Side-chain changes in a minibinder for a bacterial macro domain

The target was a bacterial macro domain-containing protein: MQVHVALAEIFKLQVDAIVNPANSLGIMGGGTGGAIRRHGGDVIQHEAMSRSPIAVGAAIVTGPGALPCAHIIHAPTMEEPGMRIGAENVRRAARAALIASDRLQFKVIAFPGMGTDLGDVPMDEAARAIVEEIRAHKRPFPETIYLVDTSQDMVEMFEDALRNAQQNL

The starting design was a 69-residue minibinder: SLEYLKRFIQTEEELEEILKLDLDEQRKLFREIIKGMPPNQREYLQKKSANWTEEKYKIIFKMLFSALQ

Predicted starting complex, target first:
């Protein structure tokens, strides 16, 4: 599995799926979810909400609306919007997204920073949770993962987490 | 669909008035809002909202407003 880090807007990526750090209601009001809805259209939120409640630790897949990706994986980090969470919820959401990617044979996916805006998870803890789940994932799909964010600090935390994971192998 | 929420929160001025509500008024408003949701989502929110504080309701109303923008 190949892993790359980039400073980028996730909703612009032409990949098999992008991960939305959702809430269990499927409501896409702010943060990464809000940006995905505003750029891809309300149809994304409507489809996600029709499948709610979505448990933390589960994921659902919707169409991309107007976005250039092929699919959106909605993986909740919180049971309700505005909830403070721990890194374990980020880990559970990342694991759910990886499992969904393998089941649907997505070759290339992207993760954003997760839980860092509304969930108050420190960026280094979020990056470690995501990277550790990626390294623990032993299934054939996905084959390539992009870790992206618009925050340089978040990008640096992803890079640090990848370096540390390699040292501990 | 969230379009029905425009009956409750359509403008920033309406949101500002809603953010001034006390806890009892917030609970009453939220009960009316979730009537427009599918039964399984409504039941879920009834359970989750049982112990919400005033500050939690403010976060939820702001998020619902943002989801319409």
């Amino acid at each position: 599995m190949q892993v790359h880090v980039a400073l980028a807007e996730i909703f612009k990526l032409q990949v098999d799926a992008i991960v939305n750090p959702a809430n269990s209601l499927g409501i896409m009001g702010g943060g990464t979810g809000g940006a995905i809805r505003r750029h891809g259209g309300d149809v994304i939120q409507h489809e996600a909400m029709s499948r709610s409640p979505i448990a933390v630790g589960a994921a659902i897949v919707t169409g991309p609306g107007a976005l250039p990706c092929a699919h959106i994986i909605h993986a909740p980090t919180m049971e309700e919007p505005g909830m403070r969470i721990g890194a374990e919820n980020v880990r559970r959401a990342a694991r759910a997204a990886l499992i969904a990617s393998d089941r649907l044979q997505f070759k290339v996916i992207a993760f954003p920073g997760m839980g860092t805006d509304l969930g108050d998870v420190p960026m280094d803890e979020a990056a470690r949770a995501i990277v550790e789940e990626i390294r623990a994932h032993k299934r054939p799909f996905p084959e390539t993962i992009y870790l992206v964010d618009t925050s340089q600090d978040m990008v640096e935390m992803f890079e640090d987490a990848l370096r540390n994971a390699q040292q501990n192998l | 669909s969230l379009e029905y929420l425009k009956r409750f929160i359509q403008t920033e001025e309406e949101l500002e008035e809603i953010l001034k509500l006390d806890l009892d008024e917030q609970r009453k408003l939220f009960r009316e809002i979730i009537k427009g949701m599918p039964p399984n989502q409504r039941e879920y929110l009834q359970k989750k909202s049982a112990n919400w504080t005033e500050e939690k309701y403010k976060i939820i109303f702001k998020m619902l407003f943002s989801a319409l923008q």

The site on the target combined loops carrying L25, I27, G29, S52, P53 and the stretch from E79 to M83 with helical residues including R37, D42, Q45, H46 and M49. The binder met it mainly through its fourth helix (N40 to K48), loop residue W52 and its fifth helix (K56 to A67), with L2 reaching in from the first. All structures and binding outcomes here were computed, and none was measured. Each variant was compared with the parent sequence, the best design so far, which stayed in place unless outperformed.

Y44K+K56I was expected to reduce affinity. Y44 had lain against target S24, L25 and P53, while K56 had formed a salt bridge with target E80. The variant could not be placed reliably, so a charge beside nonpolar residues and a lost ion pair were both possible causes.

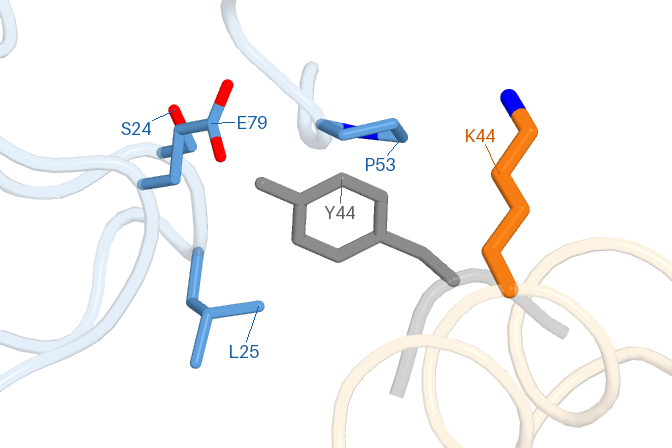
Y44K laid onto the earlier pose near target S24, L25, P53 and E79, with the old side chain gray, the new one orange and target residues blue. Only one of the repeated predictions is pictured each time, with dashes for its possible hydrogen bonds; the text follows the consensus of the predictions, so the two can differ.

W52K+L64W was computed to be strongly unfavorable. W52 had leaned on and hydrogen bonded to target E80, and L64 had grazed target I27. Lysine might seem a natural partner for glutamate, but the model gave no dependable pose in which to judge it or the bulky tryptophan.

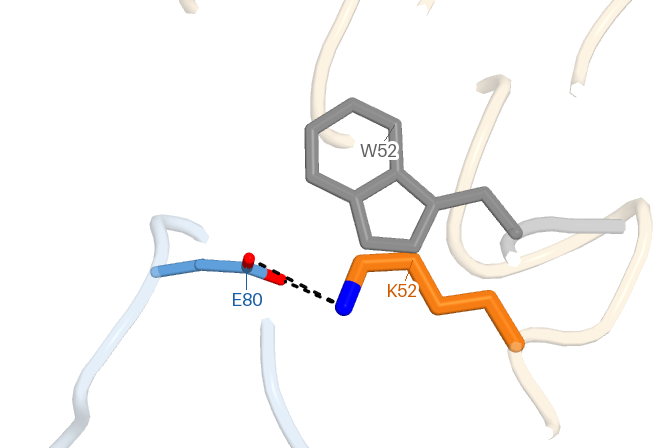
W52K near target E80.

E3N left predicted affinity about the same. Neither side chain at this first-helix position kept a steady contact with the target, so removing the charge apparently mattered little.

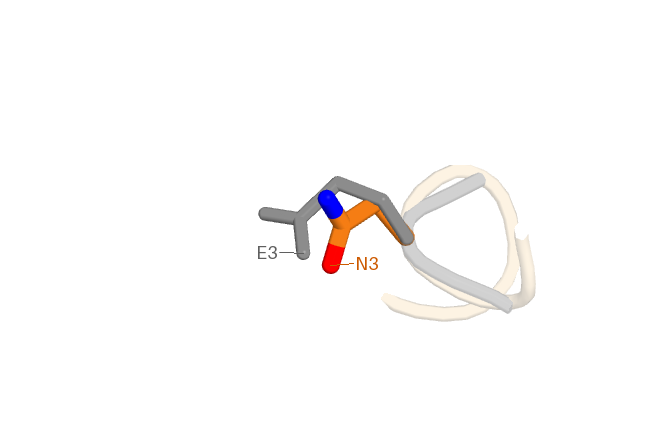
E3N, with no target residue close enough to draw.

With Q41V, the modelled interface improved. Glutamine in the fourth helix had hydrogen bonded to target S52, whereas valine settled against target M49, and binder N40 added hydrogen bonds to both those residues. A small nonpolar group probably suited the methionine while its neighbor took over the polar role. This variant became the parent sequence.

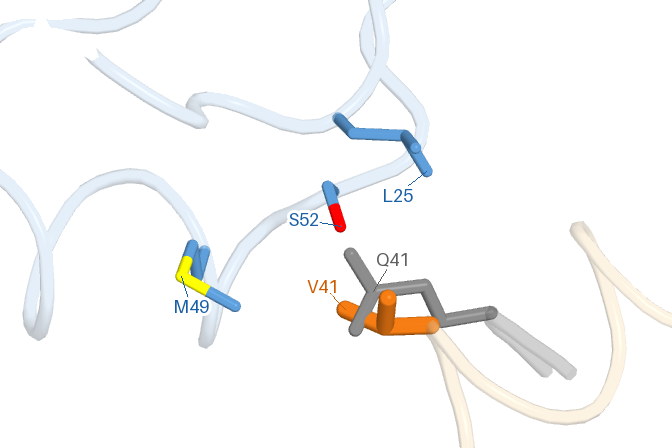
Q41V with target L25, M49 and S52.

M63G+S66A was predicted to destabilize the complex greatly. M63 had covered target I27 and P81, but glycine only skimmed the loop at P81. A66 lost the serine's contacts with target G29 and R37. Glycine both removes a hydrophobic side chain and tends to weaken helices, although this pair could not assign the blame.

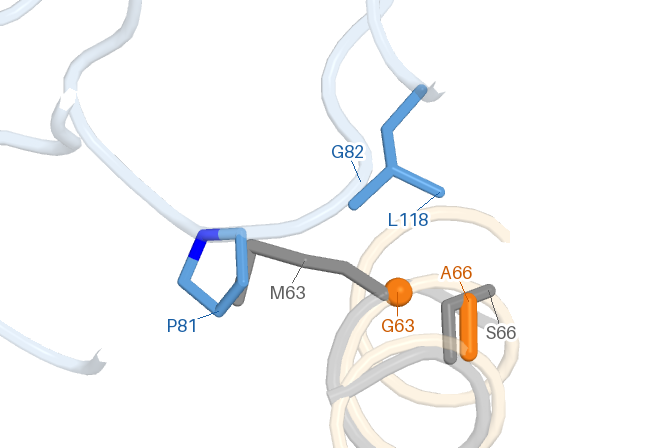
S66A and M63G near target P81, G82 and L118, with the old binder laid onto the new pose.

L2I+Y57F made no appreciable difference in silico. Isoleucine gave up the leucine's contact with target M49 and merely brushed target I27 and Q45, while position 57 had no stable partner either way. Binder I59 gained contact with target G82, perhaps compensating.

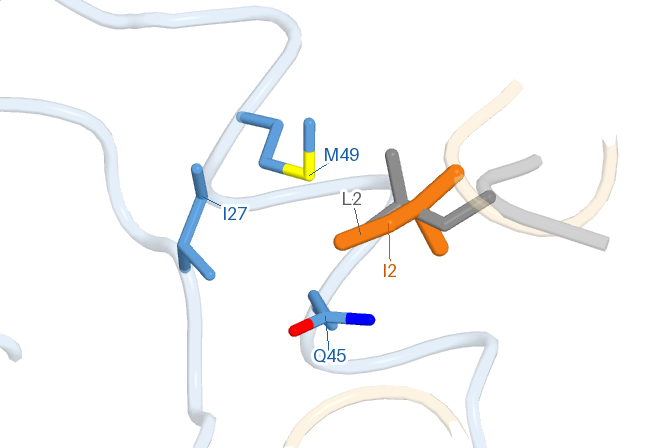
L2I with target I27, Q45 and M49.

E3K+A67N was also computed to be neutral. Lysine removed a like-charge approach to target D42. Asparagine, near the end of the fifth helix, kept the backbone hydrogen bond to target R37 and added others to target M28 and Q45. These attractive contacts brought no net gain, possibly because polar groups must shed water to form them.

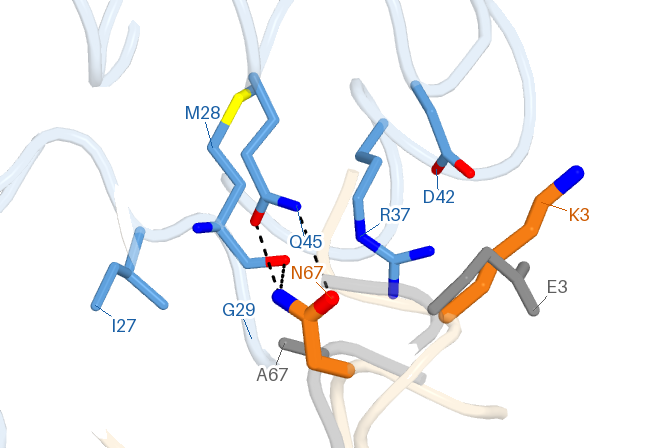
A67N and E3K with target I27, M28, G29, R37, D42 and Q45.

V41T+K56I underperformed the parent sequence in silico. Threonine traded the valine's contact with target M49 for hydrogen bonds to target S52, and binder N40 lost its bonds to the target backbone. I56 offered nothing in place of the salt bridge to target E80. Either mutation could have been responsible.

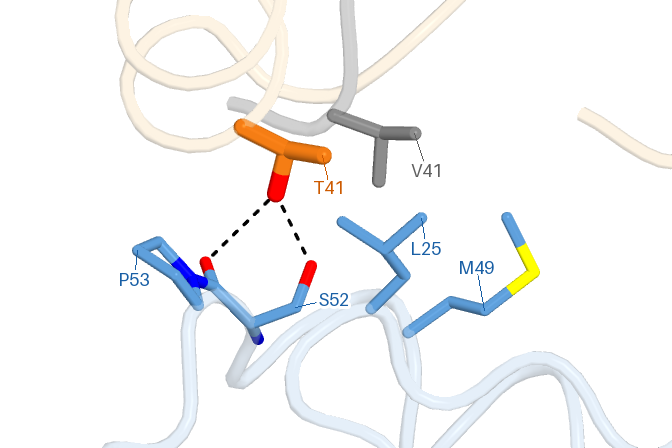
V41T with target L25, M49, S52 and P53.

The modelled interface deteriorated sharply with K48N+K56H. Position 48 was only marginally in contact with target E80 before and after. Histidine, shorter than lysine and usually uncharged, lost the salt bridge to that glutamate and the hydrogen bond to the backbone of target P81. Removing positive charge beside an acidic loop was a plausible cause.

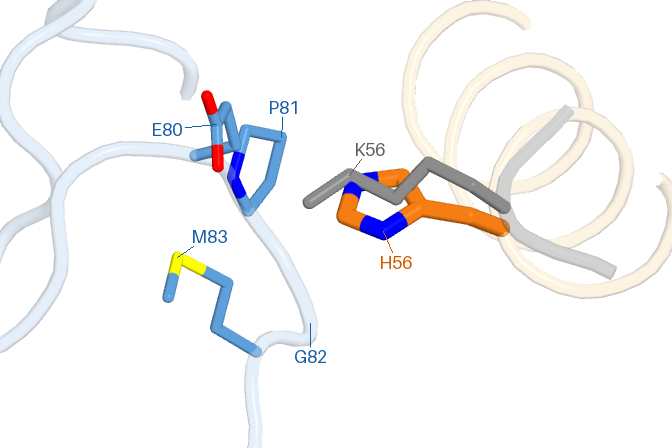
K56H with target E80, P81, G82 and M83.

N40L+A67T was expected to reduce affinity substantially. Leucine could not reproduce the side-chain hydrogen bonds from N40 to target M49 and S52. Threonine put a branched side chain, less comfortable in a helix, where the binder backbone met target R37. With no trustworthy pose, both explanations remained tentative.

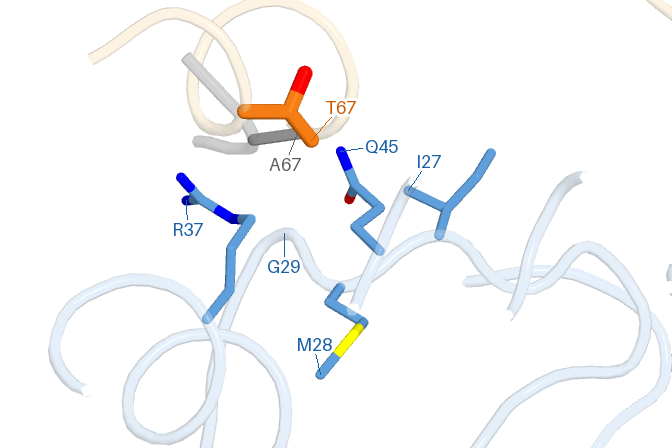
A67T with target I27, M28, G29, R37 and Q45.

W52Y+I60M was predicted to stabilize the complex. Tyrosine kept the hydrogen bond to target E80 and also rested against it, while flexible methionine preserved the isoleucine's contact with target P81. Binder Y44 gained a hydrogen bond to the same glutamate, although N40 lost its bonds. A closer fit around this loop may have outweighed that loss, and both mutations entered the parent sequence.

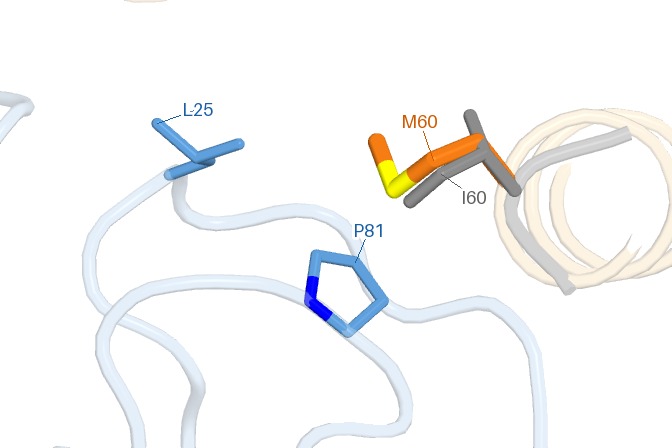
I60M with target L25 and P81.

L2A+L64M was computed to be highly unfavorable. Alanine no longer reached target M49, methionine lost the leucine's light touch on target I27, and the binder's S1 lost a backbone hydrogen bond to target H46. Peripheral hydrophobic residues may have been holding the edge of the interface in place.

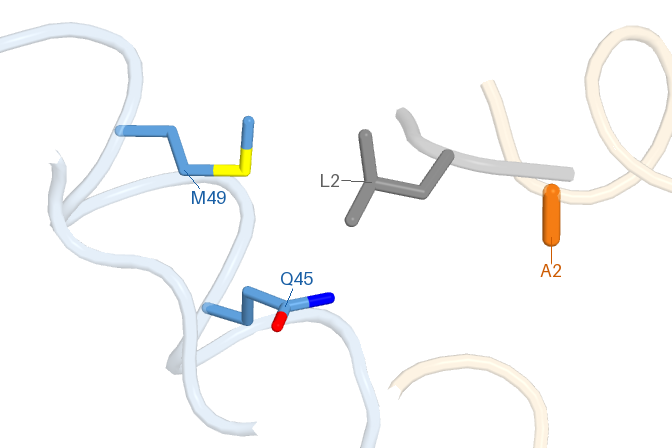
L2A with target Q45 and M49.

P38D+A67E was predicted to destabilize the complex severely, and its placement was uncertain. Aspartate replaced a loop proline that had rested on target M49, putting a charge beside a nonpolar side chain. Glutamate might have paired with target R37, but there was no reliable evidence that it did.

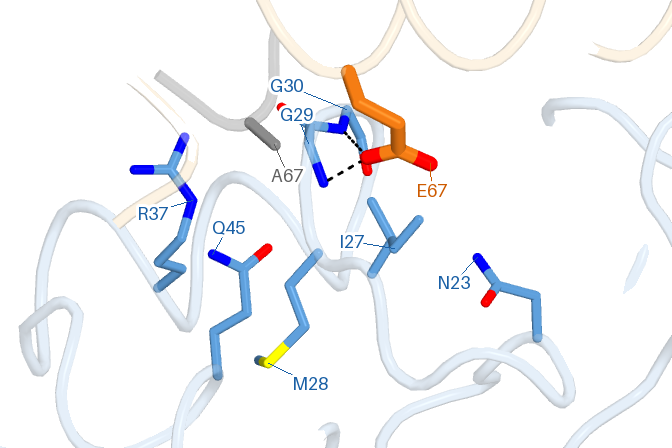
A67E with target N23, I27, M28, G29, R37 and Q45.

K56R+S66A was expected to enhance affinity. Arginine retained the salt bridge to target E80 and the hydrogen bond to the backbone of target P81, and its broad charged group probably suited that loop. Alanine, which favors helices, kept the serine's contacts with target G29 and R37. Both were carried forward, making M63G the likelier cause of the earlier setback involving S66A.

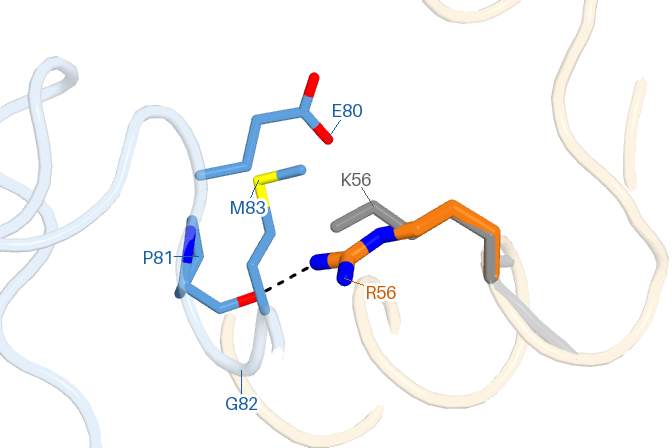
K56R with target E80, P81, G82 and M83.

L2I+Y44V outperformed the parent sequence in silico and replaced it. This time isoleucine stayed on target M49. Valine surrendered the tyrosine's hydrogen bonds to target E79 and E80 but sat against target L25 and P53. Binder K48 formed a salt bridge with target E79, and E3 hydrogen bonded to target H46. The smaller side chain may have made room for K48, though Y44V was never tested alone.

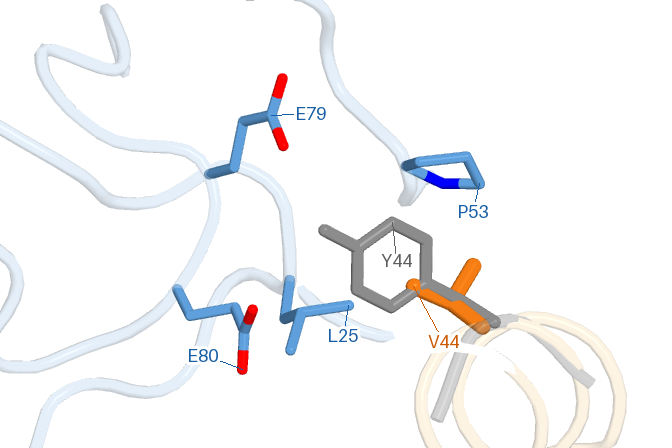
Y44V with target L25, P53, E79 and E80.

For I59P+L68F, the modelled interface deteriorated badly and no pose was convincing. I59 had lain against target G82, while L68 had scarcely met target R37. Proline lacks the backbone amide hydrogen that a helix needs, so distortion of the fifth helix was a reasonable suspicion.

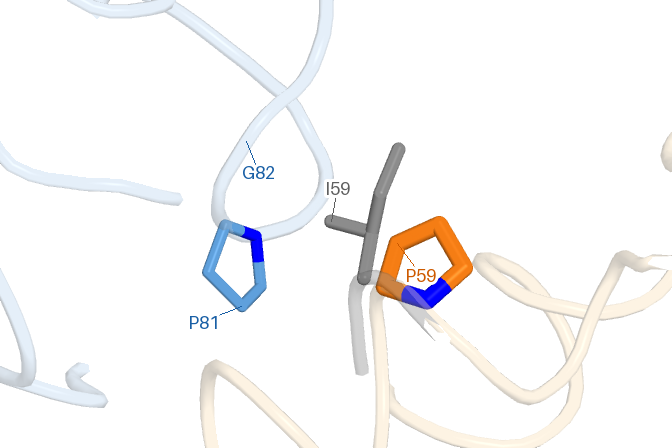
I59P laid onto the earlier pose near target P81 and G82.

M60I+Q69Y was computed to be unfavorable. Isoleucine still contacted target P81, and the terminal residue remained at the fringe near target R37. The contacts did not explain the decline, although it was consistent with a preference for methionine at position 60.

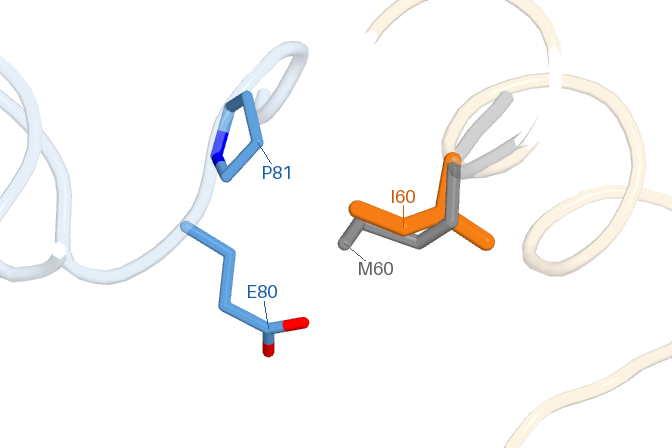
M60I with target E80 and P81.

M63V+L64Y was expected to reduce affinity markedly. Valine kept contact with target P81 but fell short of target L118, which methionine had reached. Tyrosine lost the leucine's hold on target I27, and binder I2 and E3 lost their contacts too. This face of the fifth helix seemed sensitive to side-chain length and shape.

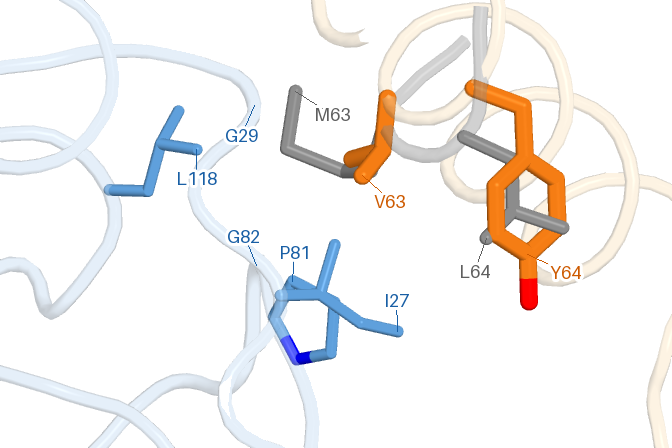
M63V and L64Y with target I27, G29, P81, G82 and L118.

M37S underperformed by a wide margin in silico. This loop methionine had only grazed target M49, serine made no steady contact, and binder E3 lost its hydrogen bond to target H46. Such small changes hardly accounted for the result, so M37 may have supported the binder's own fold.

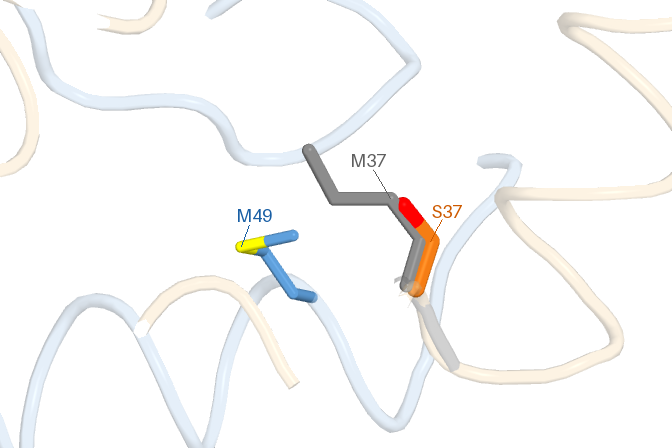
M37S near target M49.

The best design carried L2I+Q41V+Y44V+W52Y+K56R+I60M+S66A. It was computed to be far more favorable than the start, with a confidently modelled interface. Its sequence was: SIEYLKRFIQTEEELEEILKLDLDEQRKLFREIIKGMPPNVREVLQKKSANYTEERYKIMFKMLFAALQ

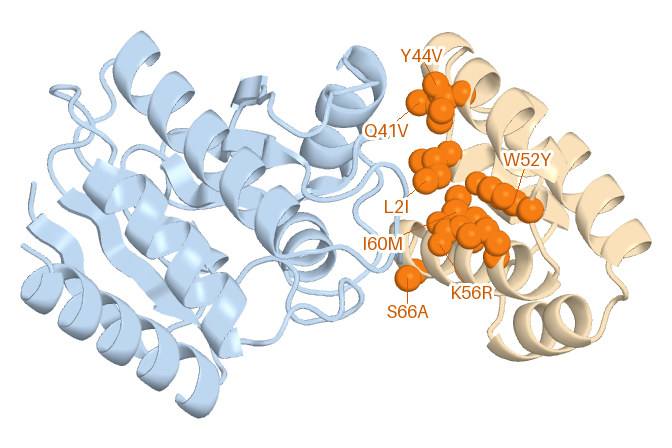
The whole final complex, with the target pale blue, the binder pale orange and side chains that differ from the start as orange spheres.

The predictions favored nonpolar side chains around target M49, supplied by binder I2, P38 and especially V41, with N40 alongside for hydrogen bonding. Target L25 and P53 suited compact aliphatic residues, V44 with L45 beside it. The acidic loop at target E79 and E80 favored long cations at binder positions 48 and 56 and an aromatic hydrogen-bond donor at 52. Along the fifth helix, I59, M60, M63 and L64 provided hydrophobic cover for target G82, P81, L118 and I27, while alanines at 66 and 67 sufficed for backbone bonds to target R37.

Most mutations came in pairs, so these preferences remained inferences. The predictions argued against losing the positive charge at binder position 56, cutting back the side chains at 2, 37 or 63, replacing L64, placing charges at 38 or 44, and putting glycine or proline within the fifth helix.